# Minibinder substitutions against a tapeworm LIM domain

A phenylalanine on a short strand of the target, flanked by a proline and a histidine, lay at the heart of this binding site. The target was a LIM zinc-binding domain-containing protein from Schistocephalus solidus, and the binder was an 81-residue miniprotein. All structures and binding effects described here came from computation, and none from experiment.

Target sequence: MQTSIAMPDVCAKCGKPFTSGSILSALDKKWHPNCFNCVNCGSSLASQPFHVKDDVPYCPPCWTEKFQPKCSKCGKPIAPDEQYMTYKEKAYHKECFICHRCQGCLAGKQFCIKEGNFYCPECV

Starting binder: PRELTIRRVGDEREYTVFIQFSPRRYEIHILRLRPLPGGRVRAVREFIWRLGDSVNRLTIEDVVPRREARRMLRRLLRLAQ

This is the structural model for those sequences.
Amino acid sequence: MQTSIAMPDVCAKCGKPFTSGSILSALDKKWHPNCFNCVNCGSSLASQPFHVKDDVPYCPPCWTEKFQPKCSKCGKPIAPDEQYMTYKEKAYHKECFICHRCQGCLAGKQFCIKEGNFYCPECV
Amino acid sequence: PRELTIRRVGDEREYTVFIQFSPRRYEIHILRLRPLPGGRVRAVREFIWRLGDSVNRLTIEDVVPRREARRMLRRLLRLAQ
Repeated sequence: MQTSIAMPDVCAKCGKPFTSGSILSALDKKWHPNCFNCVNCGSSLASQPFHVKDDVPYCPPCWTEKFQPKCSKCGKPIAPDEQYMTYKEKAYHKECFICHRCQGCLAGKQFCIKEGNFYCPECV
Repeated sequence: PRELTIRRVGDEREYTVFIQFSPRRYEIHILRLRPLPGGRVRAVREFIWRLGDSVNRLTIEDVVPRREARRMLRRLLRLAQ
């Protein structure tokens, strides 16, 4: 039995071999640095943070818009590294998790719920 | 906080900068430098990033003049400040 011959080293995007210059490795593949880009907007991901879904990379802004939960109070996405509050499957920024009457912050505090709104106990 | 670690394995030097921004966000920057004949250096830059639930790795391999390797090292050391 012969062992398998290693496959030629080619860029995962353009299929061309590596001649000289930098070789980027990510997602268990090799790339030219200018071929490793956000699948949604095309921005370069060489030497920058990125996210992955279904084996394709996204820049942080595109990831946040497409995949992060949206705050049920303000409608804007919750950042990937941000702690947030949840209630009944809905997400809220900590600064959006406020008493309906006094607008005081309820994150990490006791709260009451009345007719779909949050209250501190003294305001309900 | 930031942490710099320097290691030597044979003729290769490895510089690692770990940066914790928050409980769910960190970066690890690694530079490995191995001298080559003719004043060249094999330089490998490795990046590991956590952004919330995502942890991803990227490595860039290159052969560069020694002055470029020194620039890469200075850039990495500034991250540790």

In the starting model, the binder's fifth strand paired with a target strand, Thr59 and Glu61 making backbone hydrogen bonds to target Ser25 and Ile23. Binder Trp49, Asn56 and Leu58 surrounded target Phe50, while binder Arg24 and Arg25 lay against target Asp81. Each trial modified the best design so far, called the template, and was compared with it.

## Trial 1: Glu61Leu

Glu61Leu left predicted binding about the same and was not kept. Both residues made the same backbone hydrogen bond to target Ile23. Strand pairing uses main-chain atoms, which probably explained the indifference to losing a charged side chain.

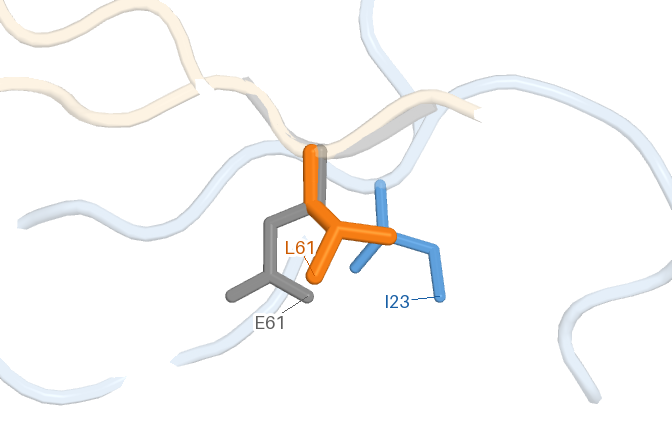
Glu61Leu beside target Ile23, with the old side chain gray, the new one orange and target residues blue. These views use one predicted model apiece and draw its polar contacts as dashes; the discussion ignores those that don't recur across predictions.

## Trial 2: Leu51Tyr/Asn56Gln

Leu51Tyr/Asn56Gln gave a better predicted binder and became the template. On the fourth strand, Leu51 had touched target Pro49 and His51; the larger tyrosine kept His51 and reached Pro60, Pro80 and Asp81. On the fifth, the longer Gln56 gave up asparagine's hydrogen bond to the target Phe50 backbone, but stayed against that residue and added Val52. Binder Leu58 also gained target Ala46, while binder Phe47 lost target Ser47. This trial alone could not divide the credit.

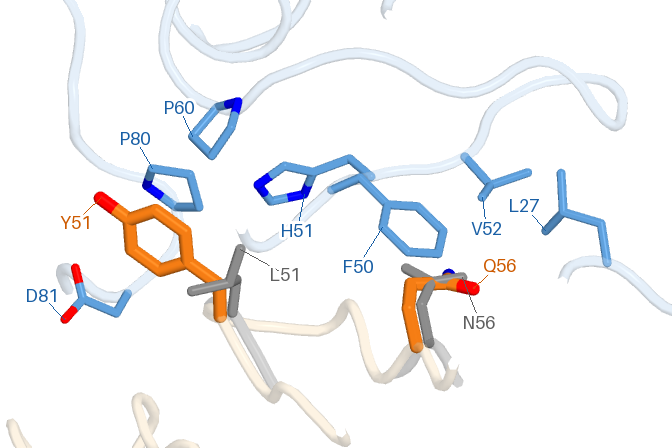
Leu51Tyr/Asn56Gln with target Phe50, His51, Val52, Pro60, Pro80 and Asp81.

## Trial 3: Ser22Pro/Gln56Asp

Ser22Pro/Gln56Asp made a far poorer predicted binder and was discarded. Binder Ser22, on the second strand, had hydrogen-bonded to target Asp81, and Gln56 had rested against target Phe50 and Val52. The variant could not be placed reliably on the target, so its contacts were unknown. Proline lacks serine's hydroxyl and can disrupt a strand, while aspartate would bring charge to a nonpolar patch; either could have been responsible.

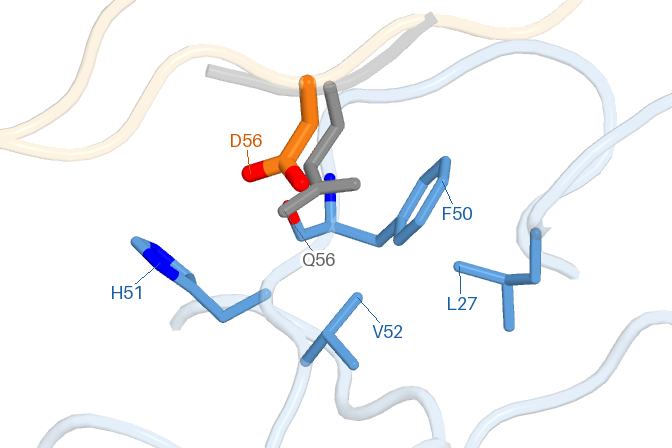
Gln56Asp with target Leu27, Phe50, His51 and Val52.

## Trial 4: Tyr51Leu

Reverting with Tyr51Leu made little predicted difference, so the template kept its tyrosine. Leucine retained only target His51, giving up Pro60, Pro80 and Asp81, and several neighboring contacts shifted. Tyrosine's extra reach therefore appeared dispensable, which pointed to Asn56Gln as the main source of the gain in trial 2.

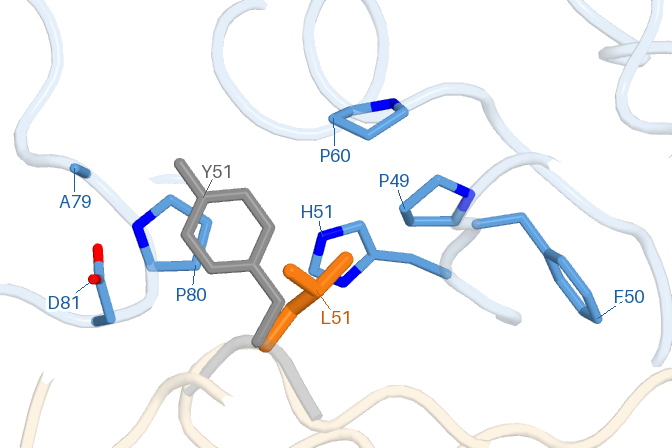
Tyr51Leu with target Pro49, His51, Pro60, Pro80 and Asp81.

## Trial 5: Ile60Val/Asp62Glu

The modelled interface held roughly steady with Ile60Val/Asp62Glu, and neither substitution was retained. On the fifth strand, valine touched target Leu24 as isoleucine had, and glutamate preserved aspartate's hydrogen bond to target Ser22. Each kept its chemical character, so these modest size changes seemed tolerable.

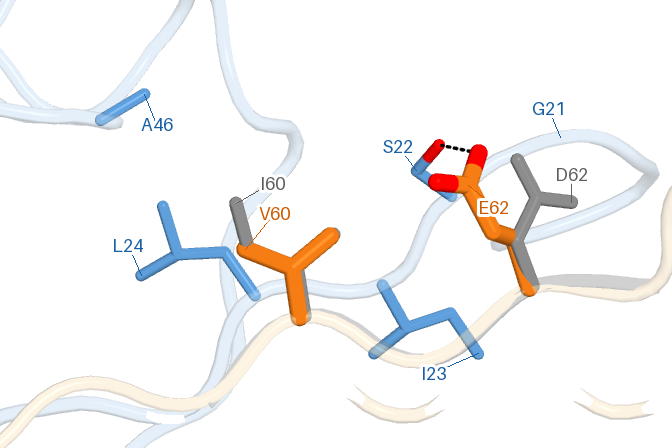
Ile60Val/Asp62Glu with target Ser22, Ile23 and Leu24.

## Trial 6: Trp49Phe/Tyr51Leu

With Trp49Phe/Tyr51Leu the modelled interface improved, and this design became the template. On the fourth strand, Trp49 had covered target Gln48, Pro49 and Phe50, whereas phenylalanine touched only Gln48 and Pro49. Leu51 gave up tyrosine's distant contacts and settled against target Pro49, Phe50 and His51. Binder Phe47 regained target Ser47, though binder Ser54 and Leu58 lost target His51 and Ala46, respectively.

Since Tyr51Leu alone had been neutral, Trp49Phe made the difference, at least alongside leucine. The smaller ring may have left room for Leu51 to reach target Phe50.

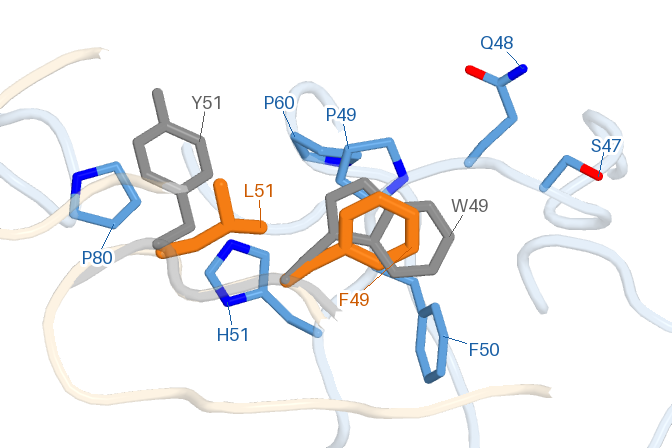
Trp49Phe/Tyr51Leu with target Gln48, Pro49, Phe50 and His51.

## Trial 7: Leu58Met

Leu58Met produced a better predicted binder and was carried forward as the template. Leucine at this fifth-strand position had touched target Leu24 and Phe50. Methionine kept both and added Phe36, Ala46 and Ser47. Its longer, unbranched and flexible side chain probably fitted this largely hydrophobic pocket more fully.

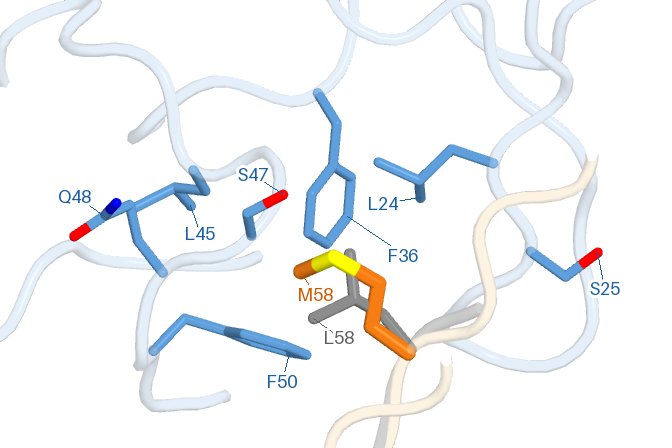
Leu58Met with target Leu24, Phe36, Ser47 and Phe50.

## Trial 8: Ile19Val/His29Arg

Ile19Val/His29Arg brought no clear predicted change and was set aside. Position 19, on the second strand, had no lasting target contact with either side chain. On the third strand, arginine reached the backbone of target Ser47 and formed a hydrogen bond, where histidine had made no stable contact.

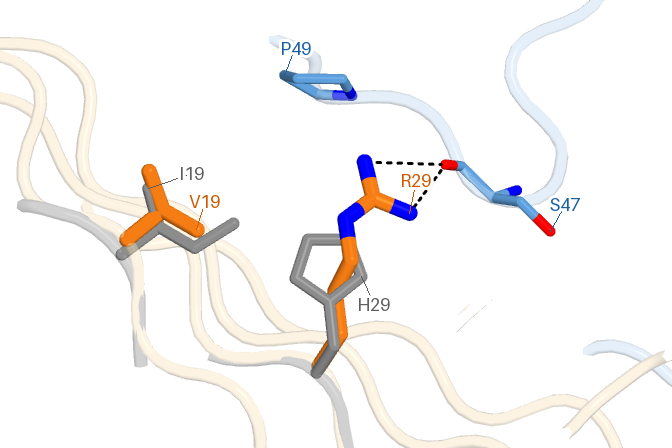
Ile19Val/His29Arg with target Ser47 and Pro49.

## Trial 9: Asp62Leu

The modelled interface deteriorated with Asp62Leu, which was dropped. Aspartate had hydrogen-bonded to target Ser22, while leucine only grazed Gly21 and Ser22. Binder Leu51 also lost target Phe50, and a new hydrogen bond from binder Arg45 to target Ser47 did not compensate. Given glutamate's tolerance in trial 5, position 62 appeared to favor a side chain able to accept a hydrogen bond.

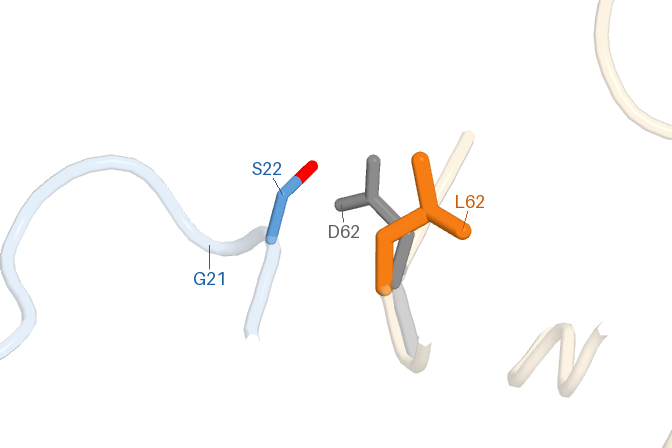
Asp62Leu with target Gly21 and Ser22.

## Trial 10: His29Arg

His29Arg alone was about level with the template in predicted binding and was not adopted. Arginine again bonded to the backbone of target Ser47, while binder Met58 lost its contact with that serine. The bond may have repaid little more than the cost of displacing water and immobilizing a long side chain.

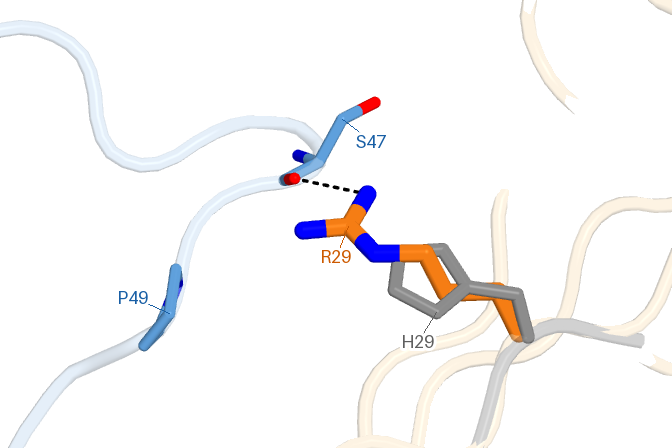
His29Arg with target Ser47 and Pro49.

## Trial 11: Glu3Arg/His29Arg

Predicted binding was essentially unchanged by Glu3Arg/His29Arg, and the template stood. Position 3, on the first strand, made no persistent target contact with either charge. Arg29 once more formed its hydrogen bond to the target Ser47 backbone without evident benefit.

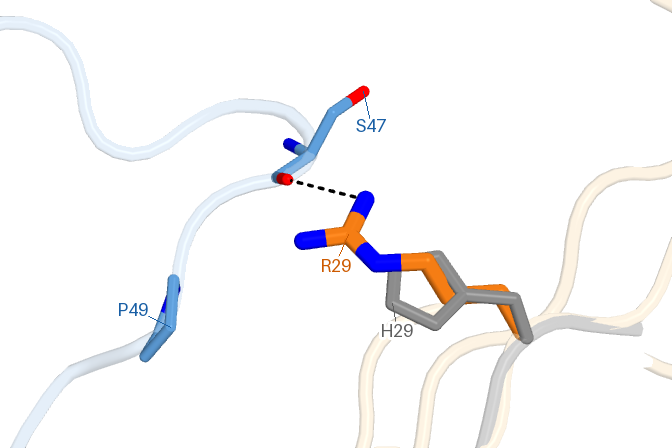
The His29Arg substitution beside target Ser47 and Pro49.

## Trial 12: Ser54Thr/Gln56Leu

Ser54Thr/Gln56Leu was a much poorer predicted binder and was abandoned. On the fifth strand, Ser54 had brushed target Phe50 and His51, but threonine made no stable contact. Leu56 kept glutamine's contacts with target Phe50 and Val52 and added His51, while binder Arg24 lost target Asp81. These changes did not readily explain so large a decline. Glutamine's unbranched shape or polar tip may have mattered, but a cost from threonine could not be excluded.

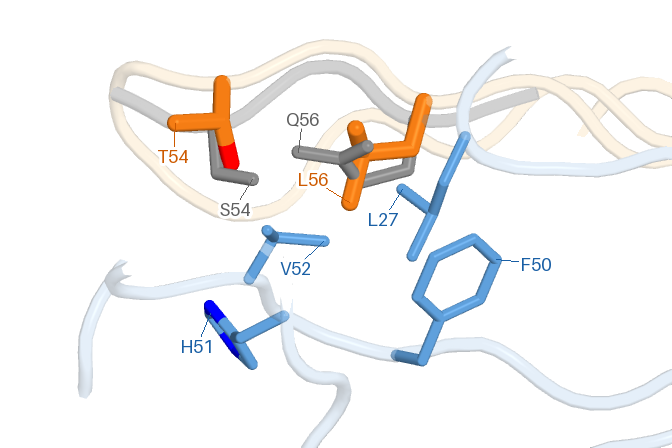
Ser54Thr/Gln56Leu with target Leu27, Phe50, His51 and Val52.

## Trial 13: Pro35Glu

Pro35Glu had no appreciable effect on predicted binding and was not kept. This third-strand position lay away from the target, and neither residue made a lasting contact, which probably explained the tolerance.

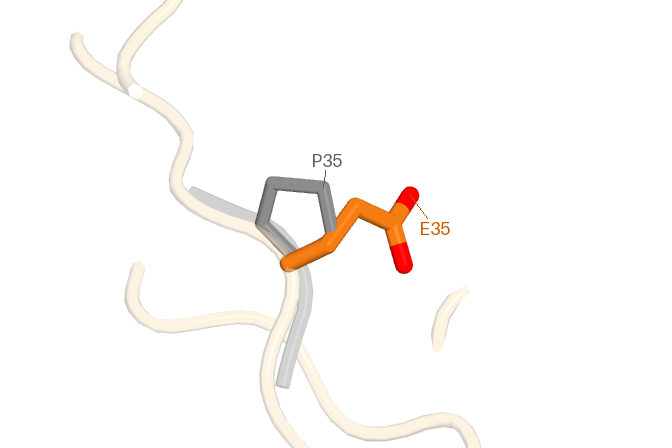
Pro35Glu, with no target residue near enough to be drawn.

## Trial 14: Arg45Gln/Leu51Lys

Under Arg45Gln/Leu51Lys the modelled interface deteriorated, so both were discarded. Position 45, on the fourth strand, only skimmed target Ser47 before and after. Lys51 kept target His51 but lost leucine's contacts with Pro49 and Phe50. Binder Arg24 also lost target Asp81, while binder Asp62 gained a hydrogen bond to the target Ser22 backbone. Leucine had been tolerated in trial 4 with His51 as its only contact, so lysine's charge was a plausible cause, although it was not tested alone.

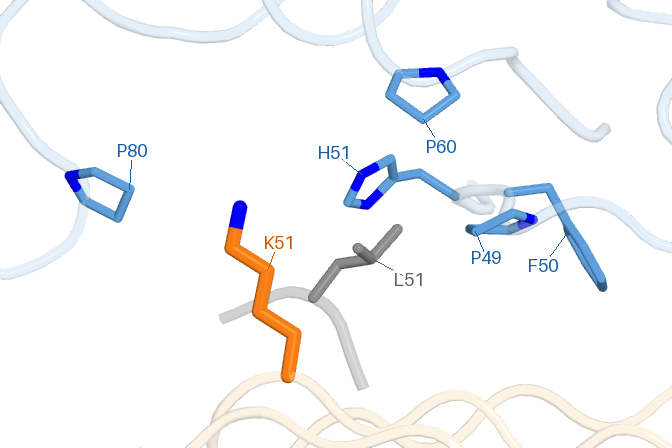
Leu51Lys with target Pro49, Phe50 and His51.

## Trial 15: Arg24Glu

Arg24Glu yielded a poorer predicted binder and was not retained. Arginine in this binder loop had lain against target Asp81, which glutamate scarcely reached. Replacing a positive charge with a negative one beside an aspartate probably turned attraction into repulsion.

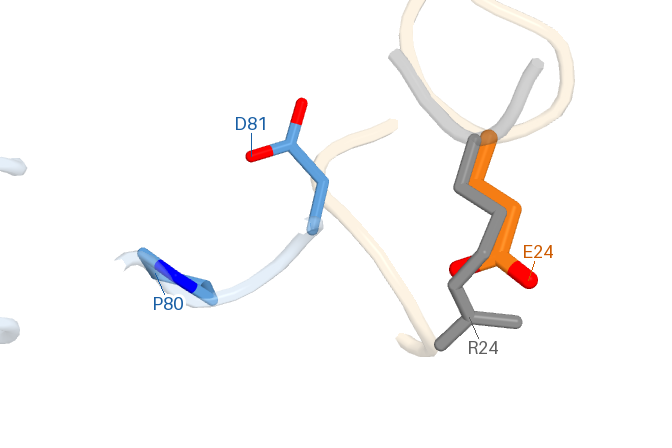
Arg24Glu with target Pro80 and Asp81.

## Trial 16: Phe47Val/Phe49Met

The modelled interface deteriorated sharply with Phe47Val/Phe49Met, and the template was kept. On the fourth strand, the short valine lost phenylalanine's contact with target Ser47. Met49 kept target Pro49 but exchanged Gln48 for Phe50, and binder Leu51 lost Phe50, echoing the arrangement seen with tryptophan. Removing both rings may have cost a broad, flat surface against this target loop, though their separate contributions were unresolved.

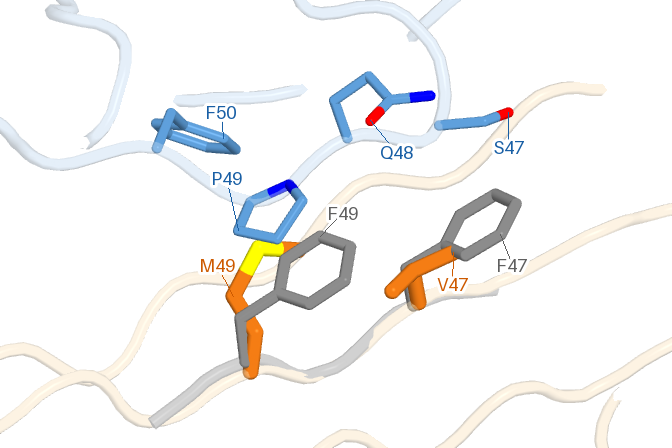
Phe47Val/Phe49Met with target Ser47, Gln48, Pro49 and Phe50.

## The final design and the target's preferences

The best design came from trial 7 and carried Trp49Phe/Asn56Gln/Leu58Met, with position 51 back at its original leucine. It was a far better predicted binder than the start, and its interface was modelled with confidence.

Final binder: PRELTIRRVGDEREYTVFIQFSPRRYEIHILRLRPLPGGRVRAVREFIFRLGDSVQRMTIEDVVPRREARRMLRRLLRLAQ

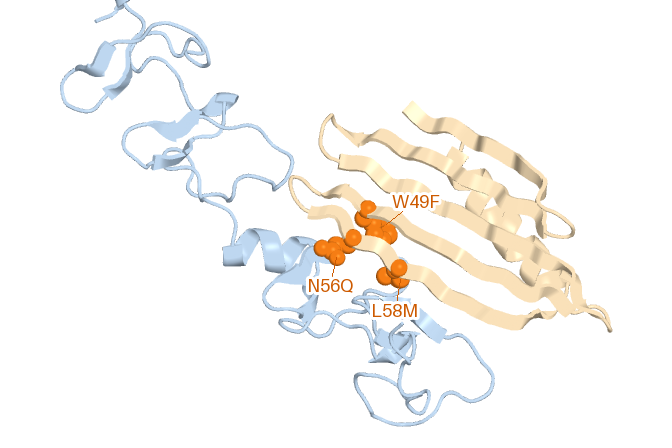
The final complex, with the target pale blue, the binder pale orange and side chains that differ from the start as orange spheres.

The predictions favored close-fitting side chains around target Phe50: a flexible methionine at binder position 58 in the pocket shared with Leu24 and Phe36, glutamine at 56 reaching Val52, and an uncharged residue such as leucine at 51. Along the target loop from Ser47 to Pro49, they favored phenylalanines at binder positions 47 and 49, with tryptophan at 49 apparently too bulky.

Around that core, the preferred models kept backbone pairing through binder positions 59 and 61, a hydrophobic residue at 60, a hydrogen-bond acceptor at 62, and binder Ser22, Arg24 and Arg25 facing target Asp81. The clearest things to avoid were an acid at binder position 24 and leucine at 62. Aspartate or leucine at 56, lysine at 51, proline at 22 and loss of the rings at 47 and 49 were also suspect, though each was tried only in combination. Substitutions away from the interface and an extra hydrogen bond from position 29 offered no predicted gain.